User: What surface does this minibinder cover on its target, a VOC family protein from a Clostridiales bacterium?

Target: MIEVYLSFNGNAAEAAAFYQQVFDAPEPYIMRFSDMPREEQEQTPPGAEDLVMYANVKTYAGDIMMSDMMPGTSVTPNEGVWITFSHEDLGRLRKHFDALAKDGEVIMPLEQTFFSKLYGQVKDKFGFYWMIMSPE

Starting binder: RRRRRRLRRSRLVRVEDDAGRSADVPVADPGAVDDLDEEDLYDILVAAYRTIQRQGVYSRQATNVLAMSAHLVYRKRQ

Backbone model:
Amino acid sequence: MIEVYLSFNGNAAEAAAFYQQVFDAPEPYIMRFSDMPREEQEQTPPGAEDLVMYANVKTYAGDIMMSDMMPGTSVTPNEGVWITFSHEDLGRLRKHFDALAKDGEVIMPLEQTFFSKLYGQVKDKFGFYWMIMSPE
Amino acid sequence: RRRRRRLRRSRLVRVEDDAGRSADVPVADPGAVDDLDEEDLYDILVAAYRTIQRQGVYSRQATNVLAMSAHLVYRKRQ
């Protein structure tokens, strides 16, 4: 099994809610750094308590794992990696594509091609690249 | 206060930051993961977080260790 793990620079909780809505998934599992017990001498830095240590969005097509980078480190998505969602239900493809495209960039509009009944490419609002397609 | 039994099936992994600071962080022993319950895995996660926070080793390695330890807790909660 290959699974998707996405890293964020502080907005993984927003991303979890977004992917939940895109894929009509159940309530995301979210564990934040502030969910950890604390002793008096251990303090979460300001602005770090909302950071996501681990989140999981359980879609019907597979889980999306997510976390925020700890303070002082960062990541940048790149165009060399594409997440492909493939499904036979064309109405579902349209729904997911349109939702993924919200506040994002449509790279190829979702349309019939010579190789697929529906195929499209989108960069979502978090900068991750998606191919949305029918299997035939 | 002492949770010796809850960490018996853990091992230490070294995490470092770009400044050369390091910490030996407890993680679940890979051979014991299936035998550990959710409470055991959570206790290991808490110990890992406390070690990283106390030592101030904020790095990609530390992020990954915490995320993967939290993933083990998630799996047991399913």
């Amino acid at each position: 099994m290959i699974e998707v793990y996405l890293s964020f620079n502080g907005n993984a909780a927003e991303a979890a809610a977004f992917y939940q809505q895109v894929f009509d998934a159940p309530e995301p599992y979210i564990m934040r750094f502030s969910d950890m017990p604390r002793e008096e001498q251990e303090q979460t830095p300001p602005g770090a308590e909302d950071l996501v240590m681990y989140a999981n969005v359980k879609t019907y097509a597979g889980d999306i794992m997510m976390s925020d980078m700890m303070p002082g480190t960062s990541v940048t998505p790149n165009e060399g990696v594409w997440i492909t969602f493939s499904h036979e239900d064309l109405g579902r493809l349209r729904k997911h594509f349109d939702a993924l495209a919200k506040d994002g960039e449509v790279i190829m509009p979702l349309e019939q091609t010579f190789f697929s009944k529906l195929y499209g490419q989108v960069k979502d609002k978090f900068g991750f690249y998606w191919m949305i397609m029918s299997p035939e | 206060r002492r949770r010796r039994r809850r960490l018996r099936r853990s091992r230490l992994v070294r995490v470092e930051d770009d400044a050369g600071r390091s910490a030996d962080v407890p993680v679940a022993d890979p051979g014991a993961v299936d035998d550990l319950d959710e409470e055991d895995l959570y206790d290991i996660l808490v110990a890992a977080y406390r070690t990283i926070q106390r030592q101030g080793v904020y790095s990609r390695q530390a992020t990954n260790v915490l995320a993967m330890s939290a993933h083990l807790v998630y799996r047991k909660r399913q």

Advisor: It covers strands rich in tyrosine and methionine, along with neighboring loops and a helical stretch bearing acidic side chains. The binder's third helix lies mainly across the strands, while its second reaches the helical stretch. All structures and binding effects described here come from computation, and none has been measured.

User: What does mutating binder Tyr42 to Glu do?

Advisor: Predicted affinity stays about the same. This second-helix tyrosine only grazes target Asp35, Met36 and Pro37, so there is probably little to lose when glutamate finds no lasting partner. The starting design remains the incumbent, the best so far.

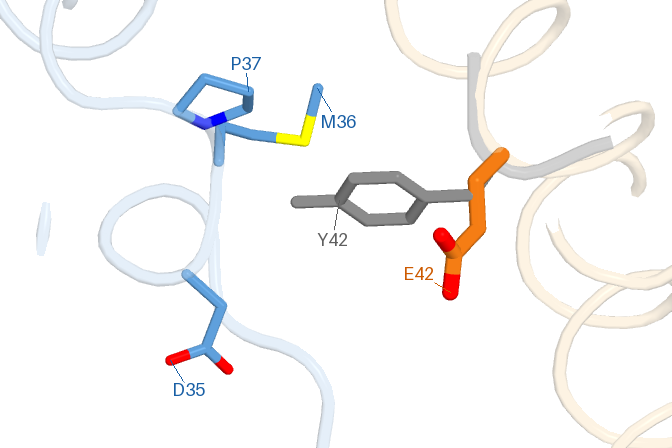
Binder Tyr42 to Glu, with the old side chain gray, the new one orange, and target Asp35, Met36 and Pro37 blue. The close-ups each come from a single predicted structure, whose polar contacts are dashed; the text counts only contacts that most of the models share.

User: And Leu45 to His together with Ala67 to Asp?

Advisor: The pair is predicted to bind more weakly and is dropped. The binder sits differently, with His45 still against target Met31 and Met53. In the third helix, Ala67 rests on target Tyr5, whereas Asp67 hydrogen-bonds to target Tyr54 and Asn56 and pairs with Lys58, but lies near Asp63. That repulsion, or a polar ring among methionines, may be responsible.

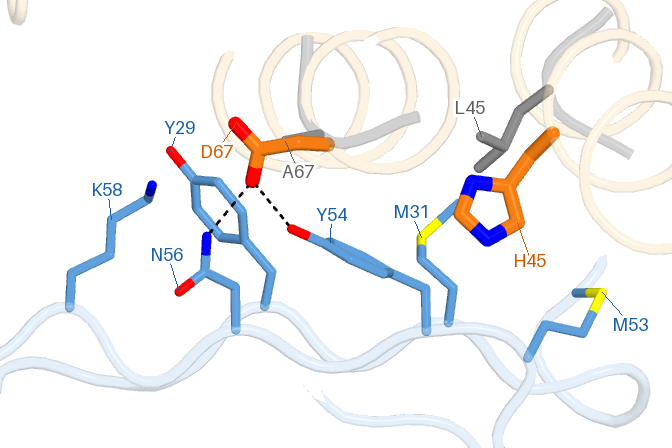
Leu45 to His and Ala67 to Asp near target Met31, Met53, Tyr54 and Lys58, with the old binder overlaid on the new pose.

User: What about Val46 to Ala?

Advisor: Predicted affinity falls, so valine stays. Both side chains reach target Pro37 from the second helix, but alanine presumably covers less of its nonpolar ring. Binder Arg77 also loses its hydrogen bond to target Tyr29.

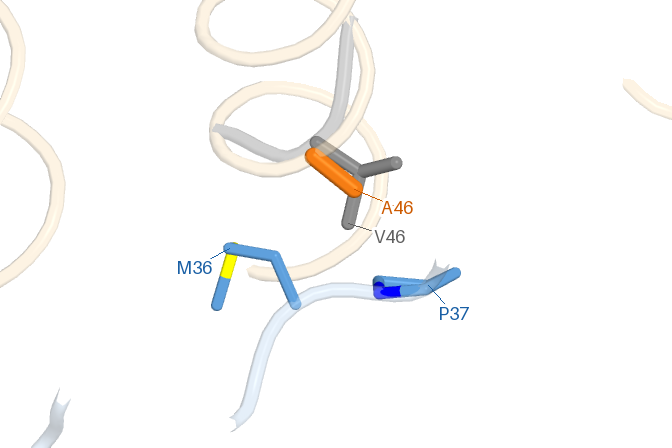
Val46 to Ala beside target Met36 and Pro37.

User: How does His71 to Phe fare?

Advisor: It is predicted to be damaging and is not kept. Phenylalanine preserves this third-helix position's packing against target Tyr54 and Met65, but cannot make histidine's hydrogen bond to Tyr54, a likely cost. Binder Tyr49 also loses its bond to target Thr44.

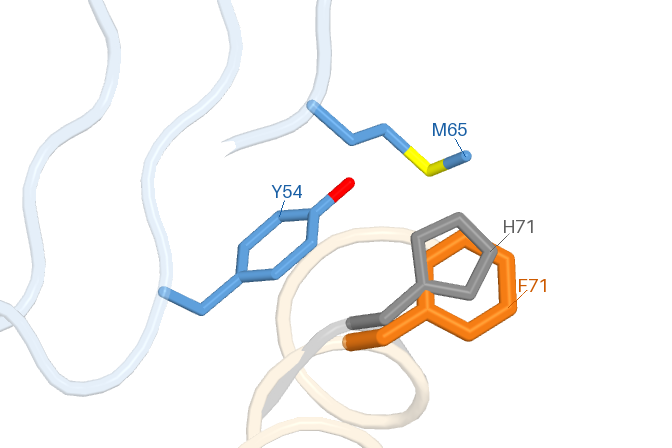
His71 to Phe beside target Tyr54 and Met65.

User: And Ala62 to Met with His71 to Trp?

Advisor: Predicted affinity is lower, and the incumbent stands. Tryptophan touches target Tyr54 but gives up the hydrogen bond and the contact with Met65. Binder Ala62 skims target Met70, while Met62 has no settled contact. The missing bond would fit the previous step, though either mutation could contribute.

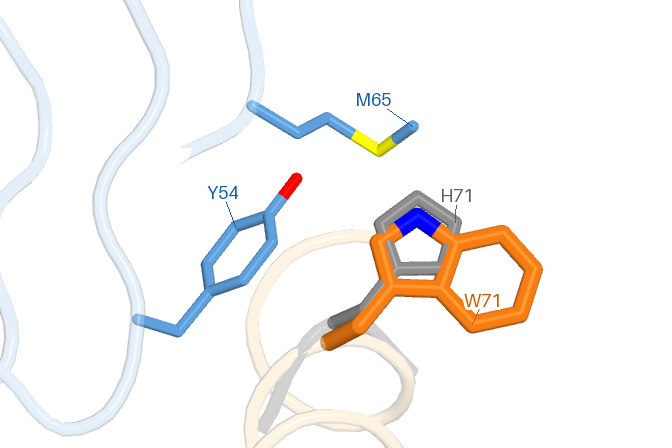
His71 to Trp near target Tyr54 and Met65.

User: What comes of Arg50 to Asn with Gln53 to Met?

Advisor: This design is predicted to bind more tightly and becomes the incumbent. In the second helix, position 50 trades a salt bridge with target Glu39 for packing against Glu40. Position 53 loses a hydrogen bond to the backbone of target Gln43, still touches that residue, and adds Phe33 and Pro45. The extra nonpolar contact may help, but this step cannot separate the two mutations.

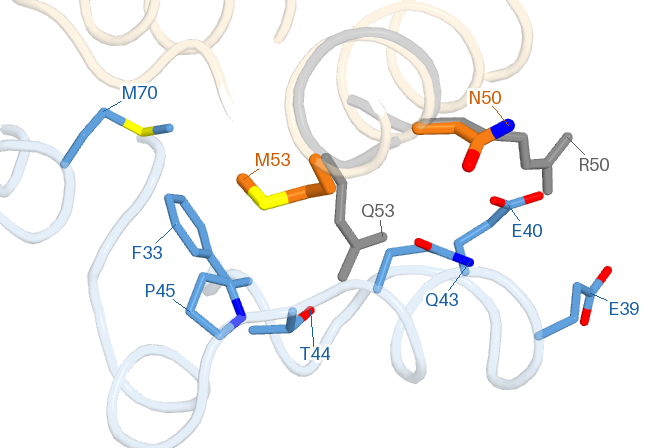
Arg50 to Asn and Gln53 to Met among target Phe33, Glu39, Glu40, Gln43 and Pro45.

User: What about taking binder Met53 to Ser?

Advisor: The mutation is predicted to be tolerated, without a gain, so methionine stays. Serine lets go of target Phe33, Gln43 and Pro45. New contacts may compensate: binder Asn64 hydrogen-bonds to target Tyr5, and binder Leu66 meets target Met70.

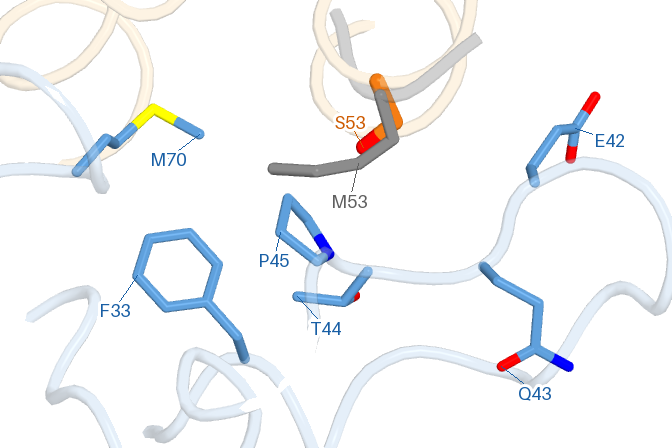
Binder Met53 to Ser near target Phe33, Gln43 and Pro45.

User: And Tyr74 to Leu?

Advisor: Predicted affinity falls, and tyrosine is retained. From the third helix it lies against target Tyr29, Tyr54, Asn56 and Lys58, hydrogen-bonding to Asn56. Leucine keeps both target tyrosines and adds Met31 but loses the polar partners, while binder Arg77 leaves target Tyr29. The ring's reach and hydroxyl probably matter here.

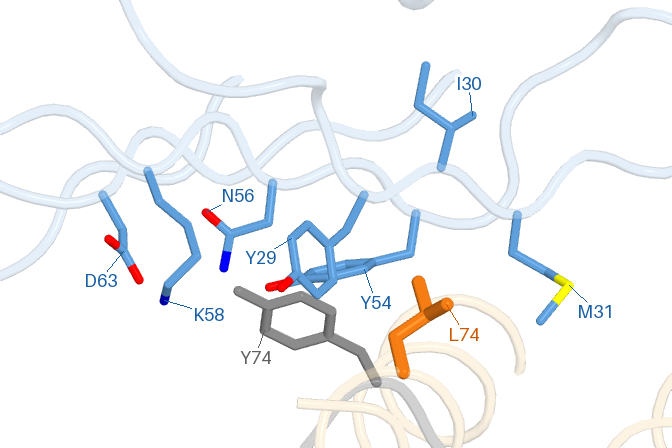
Tyr74 to Leu among target Tyr29, Met31, Tyr54, Asn56 and Lys58.

User: How about binder Met53 to Val?

Advisor: Predicted affinity hardly moves, leaving the incumbent in place. Valine keeps target Gln43 but falls short of Phe33 and Pro45. Binder Asn64 and Leu66 gain the same contacts as with serine, perhaps again offsetting the loss.

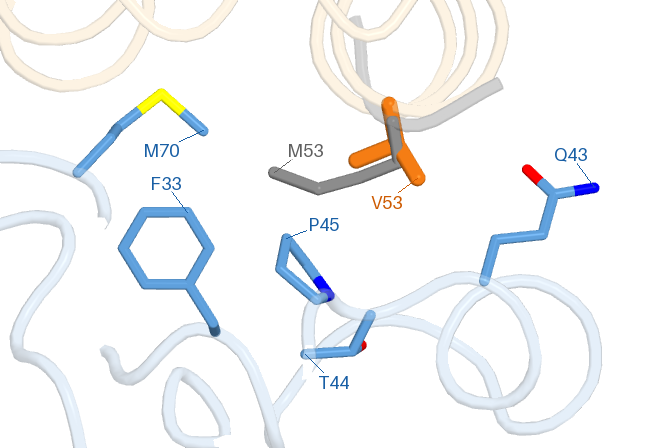
Binder Met53 to Val near target Phe33, Gln43 and Pro45.

User: What does Asn64 to His do?

Advisor: Predicted affinity rises, and histidine is carried forward. Asparagine in this third-helix position only brushes target Tyr5, whereas histidine rests against it. With no other contact changing, packing between the two rings is the likely explanation.

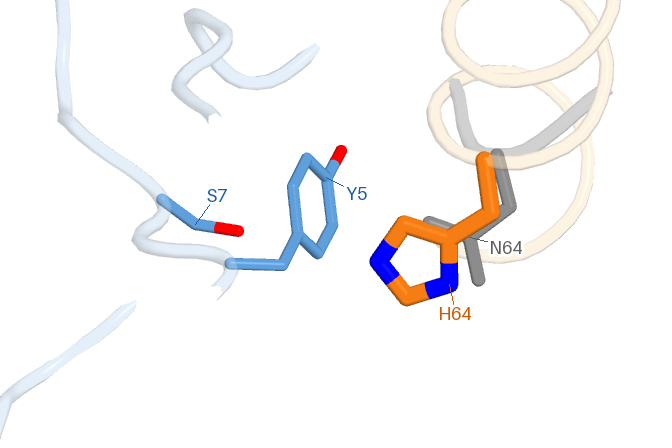
Asn64 to His beside target Tyr5 and Ser7.

User: And Leu66 to His with Gln78 to Leu?

Advisor: The pair is predicted to bind far more weakly and is discarded. Binder Leu66, in the third helix, touches target Met53, and histidine adds Phe33 and Met70. Position 78, at the binder's tip, only skims target Lys58 either way. Burying a polar ring among nonpolar side chains seems the likelier cause, although neither mutation is tried alone.

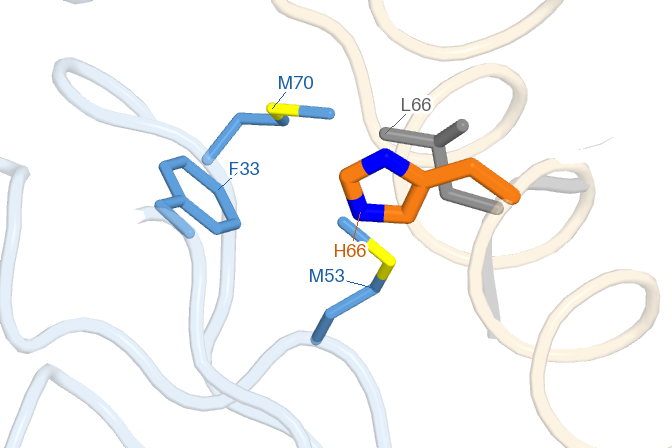
Leu66 to His among target Phe33, Met53 and Met70.

User: What about Tyr58 to Phe with Ala67 to Leu?

Advisor: Together they are predicted to be tolerated, but bring no advantage and are not kept. Either ring at binder loop position 58 lies against target Pro45 and Met70, suggesting the hydroxyl is dispensable. Leu67 keeps alanine's contact with target Tyr5 and adds Tyr54.

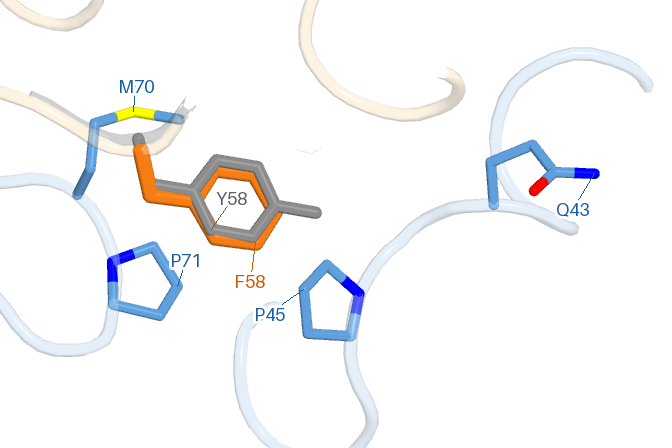
Tyr58 to Phe beside target Pro45 and Met70.

User: How does Asn50 to Tyr fare?

Advisor: Predicted affinity is essentially unchanged, so the incumbent holds. Tyrosine still touches target Glu40 and replaces a hydrogen bond to Gln43 with packing, apparently an even exchange.

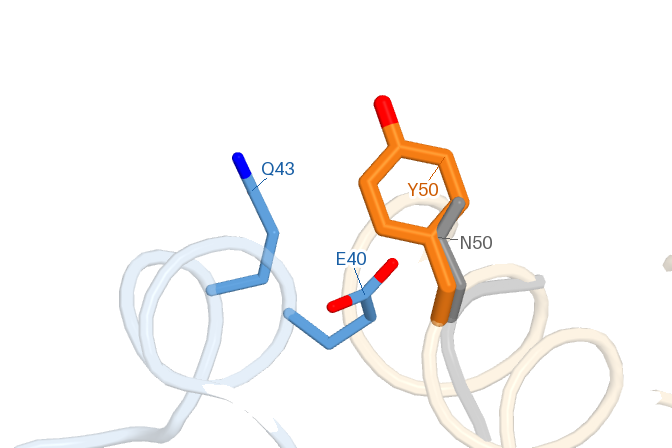
Asn50 to Tyr beside target Glu40 and Gln43.

User: And Leu45 to Ile with Ile52 to Val?

Advisor: This design is predicted to bind about as tightly as the incumbent, which stays. Isoleucine meets target Met31, Met36 and Met53 as leucine does, and binder position 52 scarcely reaches target Met70 in either form. Both mutations preserve nonpolar character, which probably explains the tolerance.

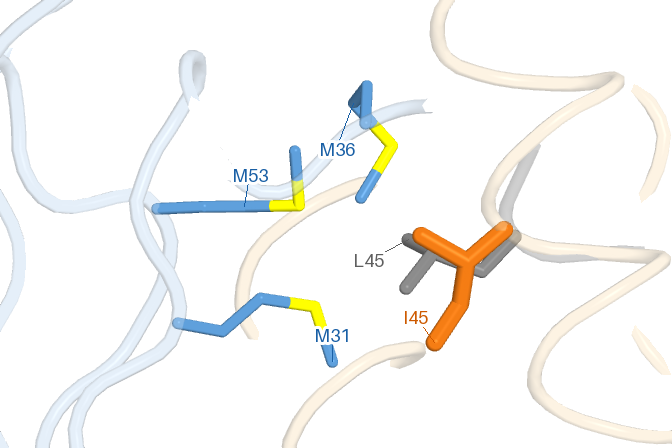
Leu45 to Ile among target Met31, Met36 and Met53.

User: What happens with Arg77 to Asn?

Advisor: Predicted affinity holds level, and the mutation is not adopted. Arginine, late in the third helix, leans on target Tyr29 and hydrogen-bonds to it, while asparagine has no persistent partner. That interaction seems to contribute little.

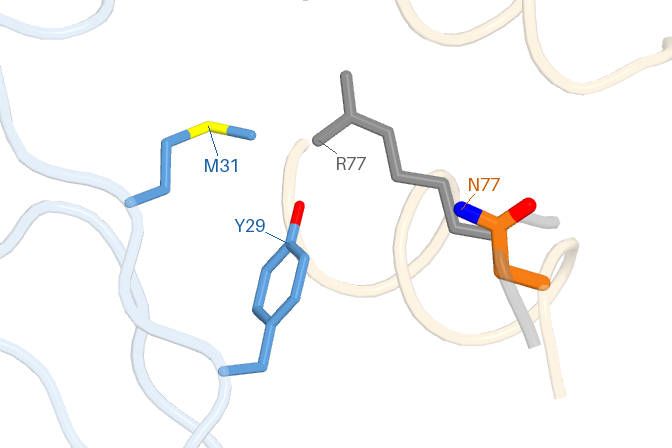
Arg77 to Asn near target Tyr29 and Met31.

User: And Asn50 to Arg?

Advisor: Restoring arginine is predicted to be advantageous, giving a new incumbent. It keeps the packing against target Glu40 and exchanges a hydrogen bond to Gln43 for a salt bridge with Glu40. Charge pairing plausibly supplies what asparagine and tyrosine lack. This also suggests that the earlier paired gain comes from Gln53 to Met.

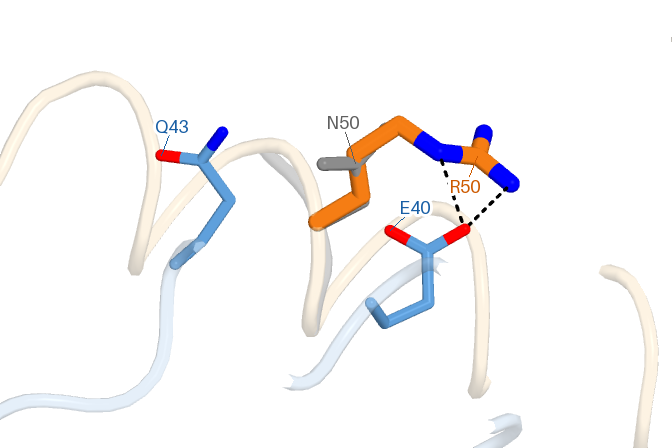
Asn50 to Arg beside target Glu40 and Gln43.

User: What about Tyr42 to Arg with His64 to Asn?

Advisor: Predicted affinity is lower, so neither is kept. Binder Tyr42 now rests on target Pro37, whereas arginine only grazes target Tyr29 and Met31. Asn64 gives up the packing against target Tyr5. Undoing the histidine gain probably contributes, but arginine's share is unknown.

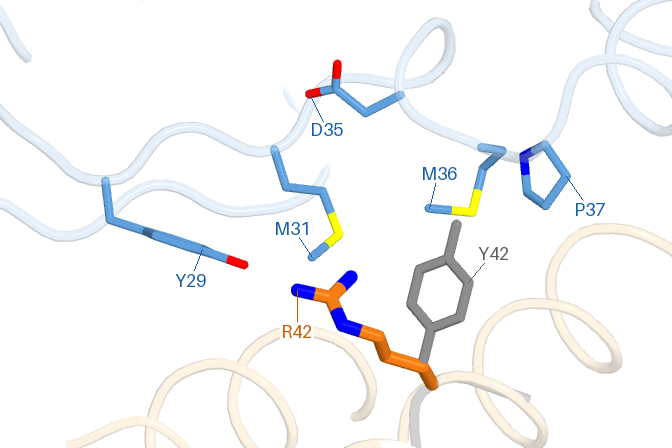
Tyr42 to Arg near target Tyr29, Met31 and Pro37.

User: How about Leu45 to Met?

Advisor: It is predicted to be tolerated, with no improvement to carry forward. Methionine contacts the same target Met31, Met36 and Met53, so this patch appears to accept several nonpolar shapes of similar size.

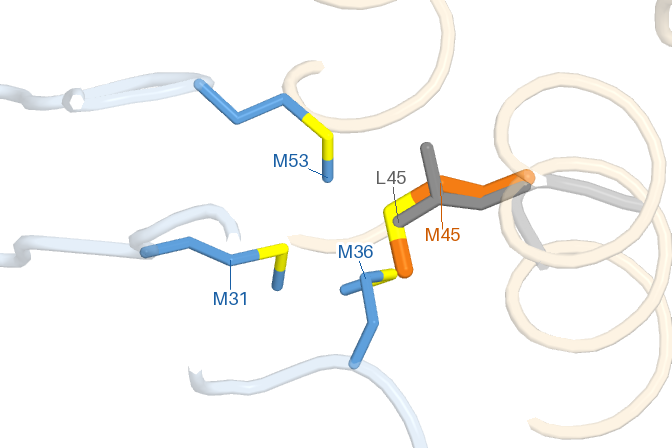
Leu45 to Met among target Met31, Met36 and Met53.

User: And binder Met53 to Tyr?

Advisor: Predicted affinity falls sharply, and methionine stays. Tyrosine keeps target Gln43, Pro45 and Met70 but loses Phe33. Serine and valine also lose Phe33 without a penalty, so the contacts alone do not explain this. The bulky, rigid ring may fit poorly.

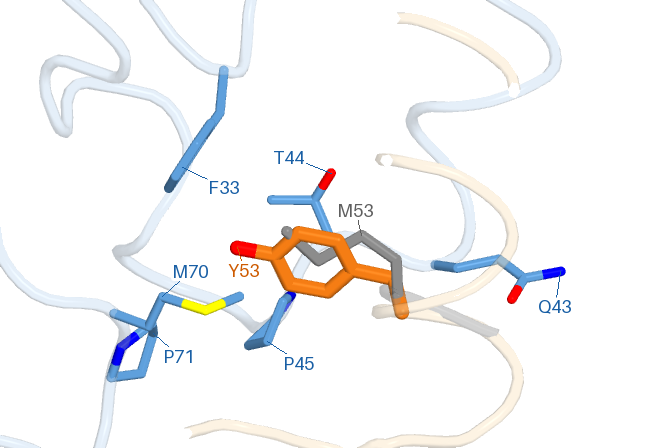
Binder Met53 to Tyr among target Phe33, Gln43, Pro45 and Met70.

User: Which design is best overall?

Advisor: It is the incumbent with arginine restored: RRRRRRLRRSRLVRVEDDAGRSADVPVADPGAVDDLDEEDLYDILVAAYRTIMRQGVYSRQATHVLAMSAHLVYRKRQ

It differs from the start only by Gln53 to Met and Asn64 to His, yet is predicted to bind far more tightly, with a confidently modelled interface.

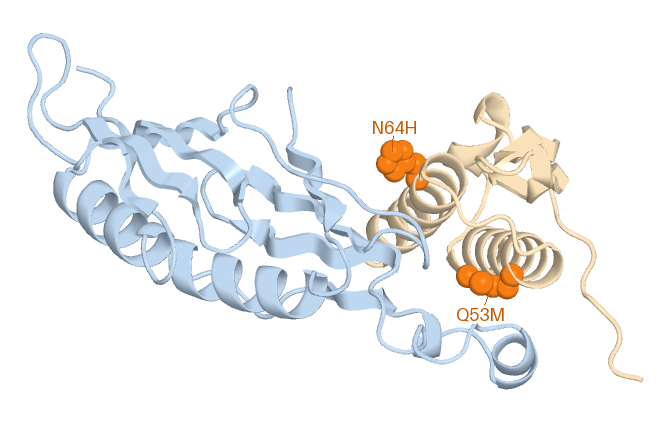
The whole final complex, with the target pale blue, the binder pale orange and side chains that differ from the start as orange spheres.

User: What does this target want from a binder?

Advisor: The predictions favor nonpolar packing over its methionines, rings against its tyrosines, and a positive charge by its acidic helical stretch. On the binder's second helix, that means leucine, isoleucine or methionine at 45, valine over alanine at 46, arginine at 50 for target Glu40, and methionine at 53, where serine and valine are also tolerated. Binder Tyr49 contacts target Phe33, Met36 and Met53 but is never varied.

On the third helix, they favor His64 against target Tyr5, His71 hydrogen-bonded to target Tyr54, Tyr74 bonded to target Asn56, and probably a nonpolar residue at 66. Binder positions 52, 58 and 77 appear forgiving of the mutations tried.

The predictions argue against tyrosine at binder position 53 and against giving up the hydrogen bonds at 71 and 74. Histidine at 45 or 66 and aspartate at 67 also look worth avoiding, though that evidence comes only from paired mutations.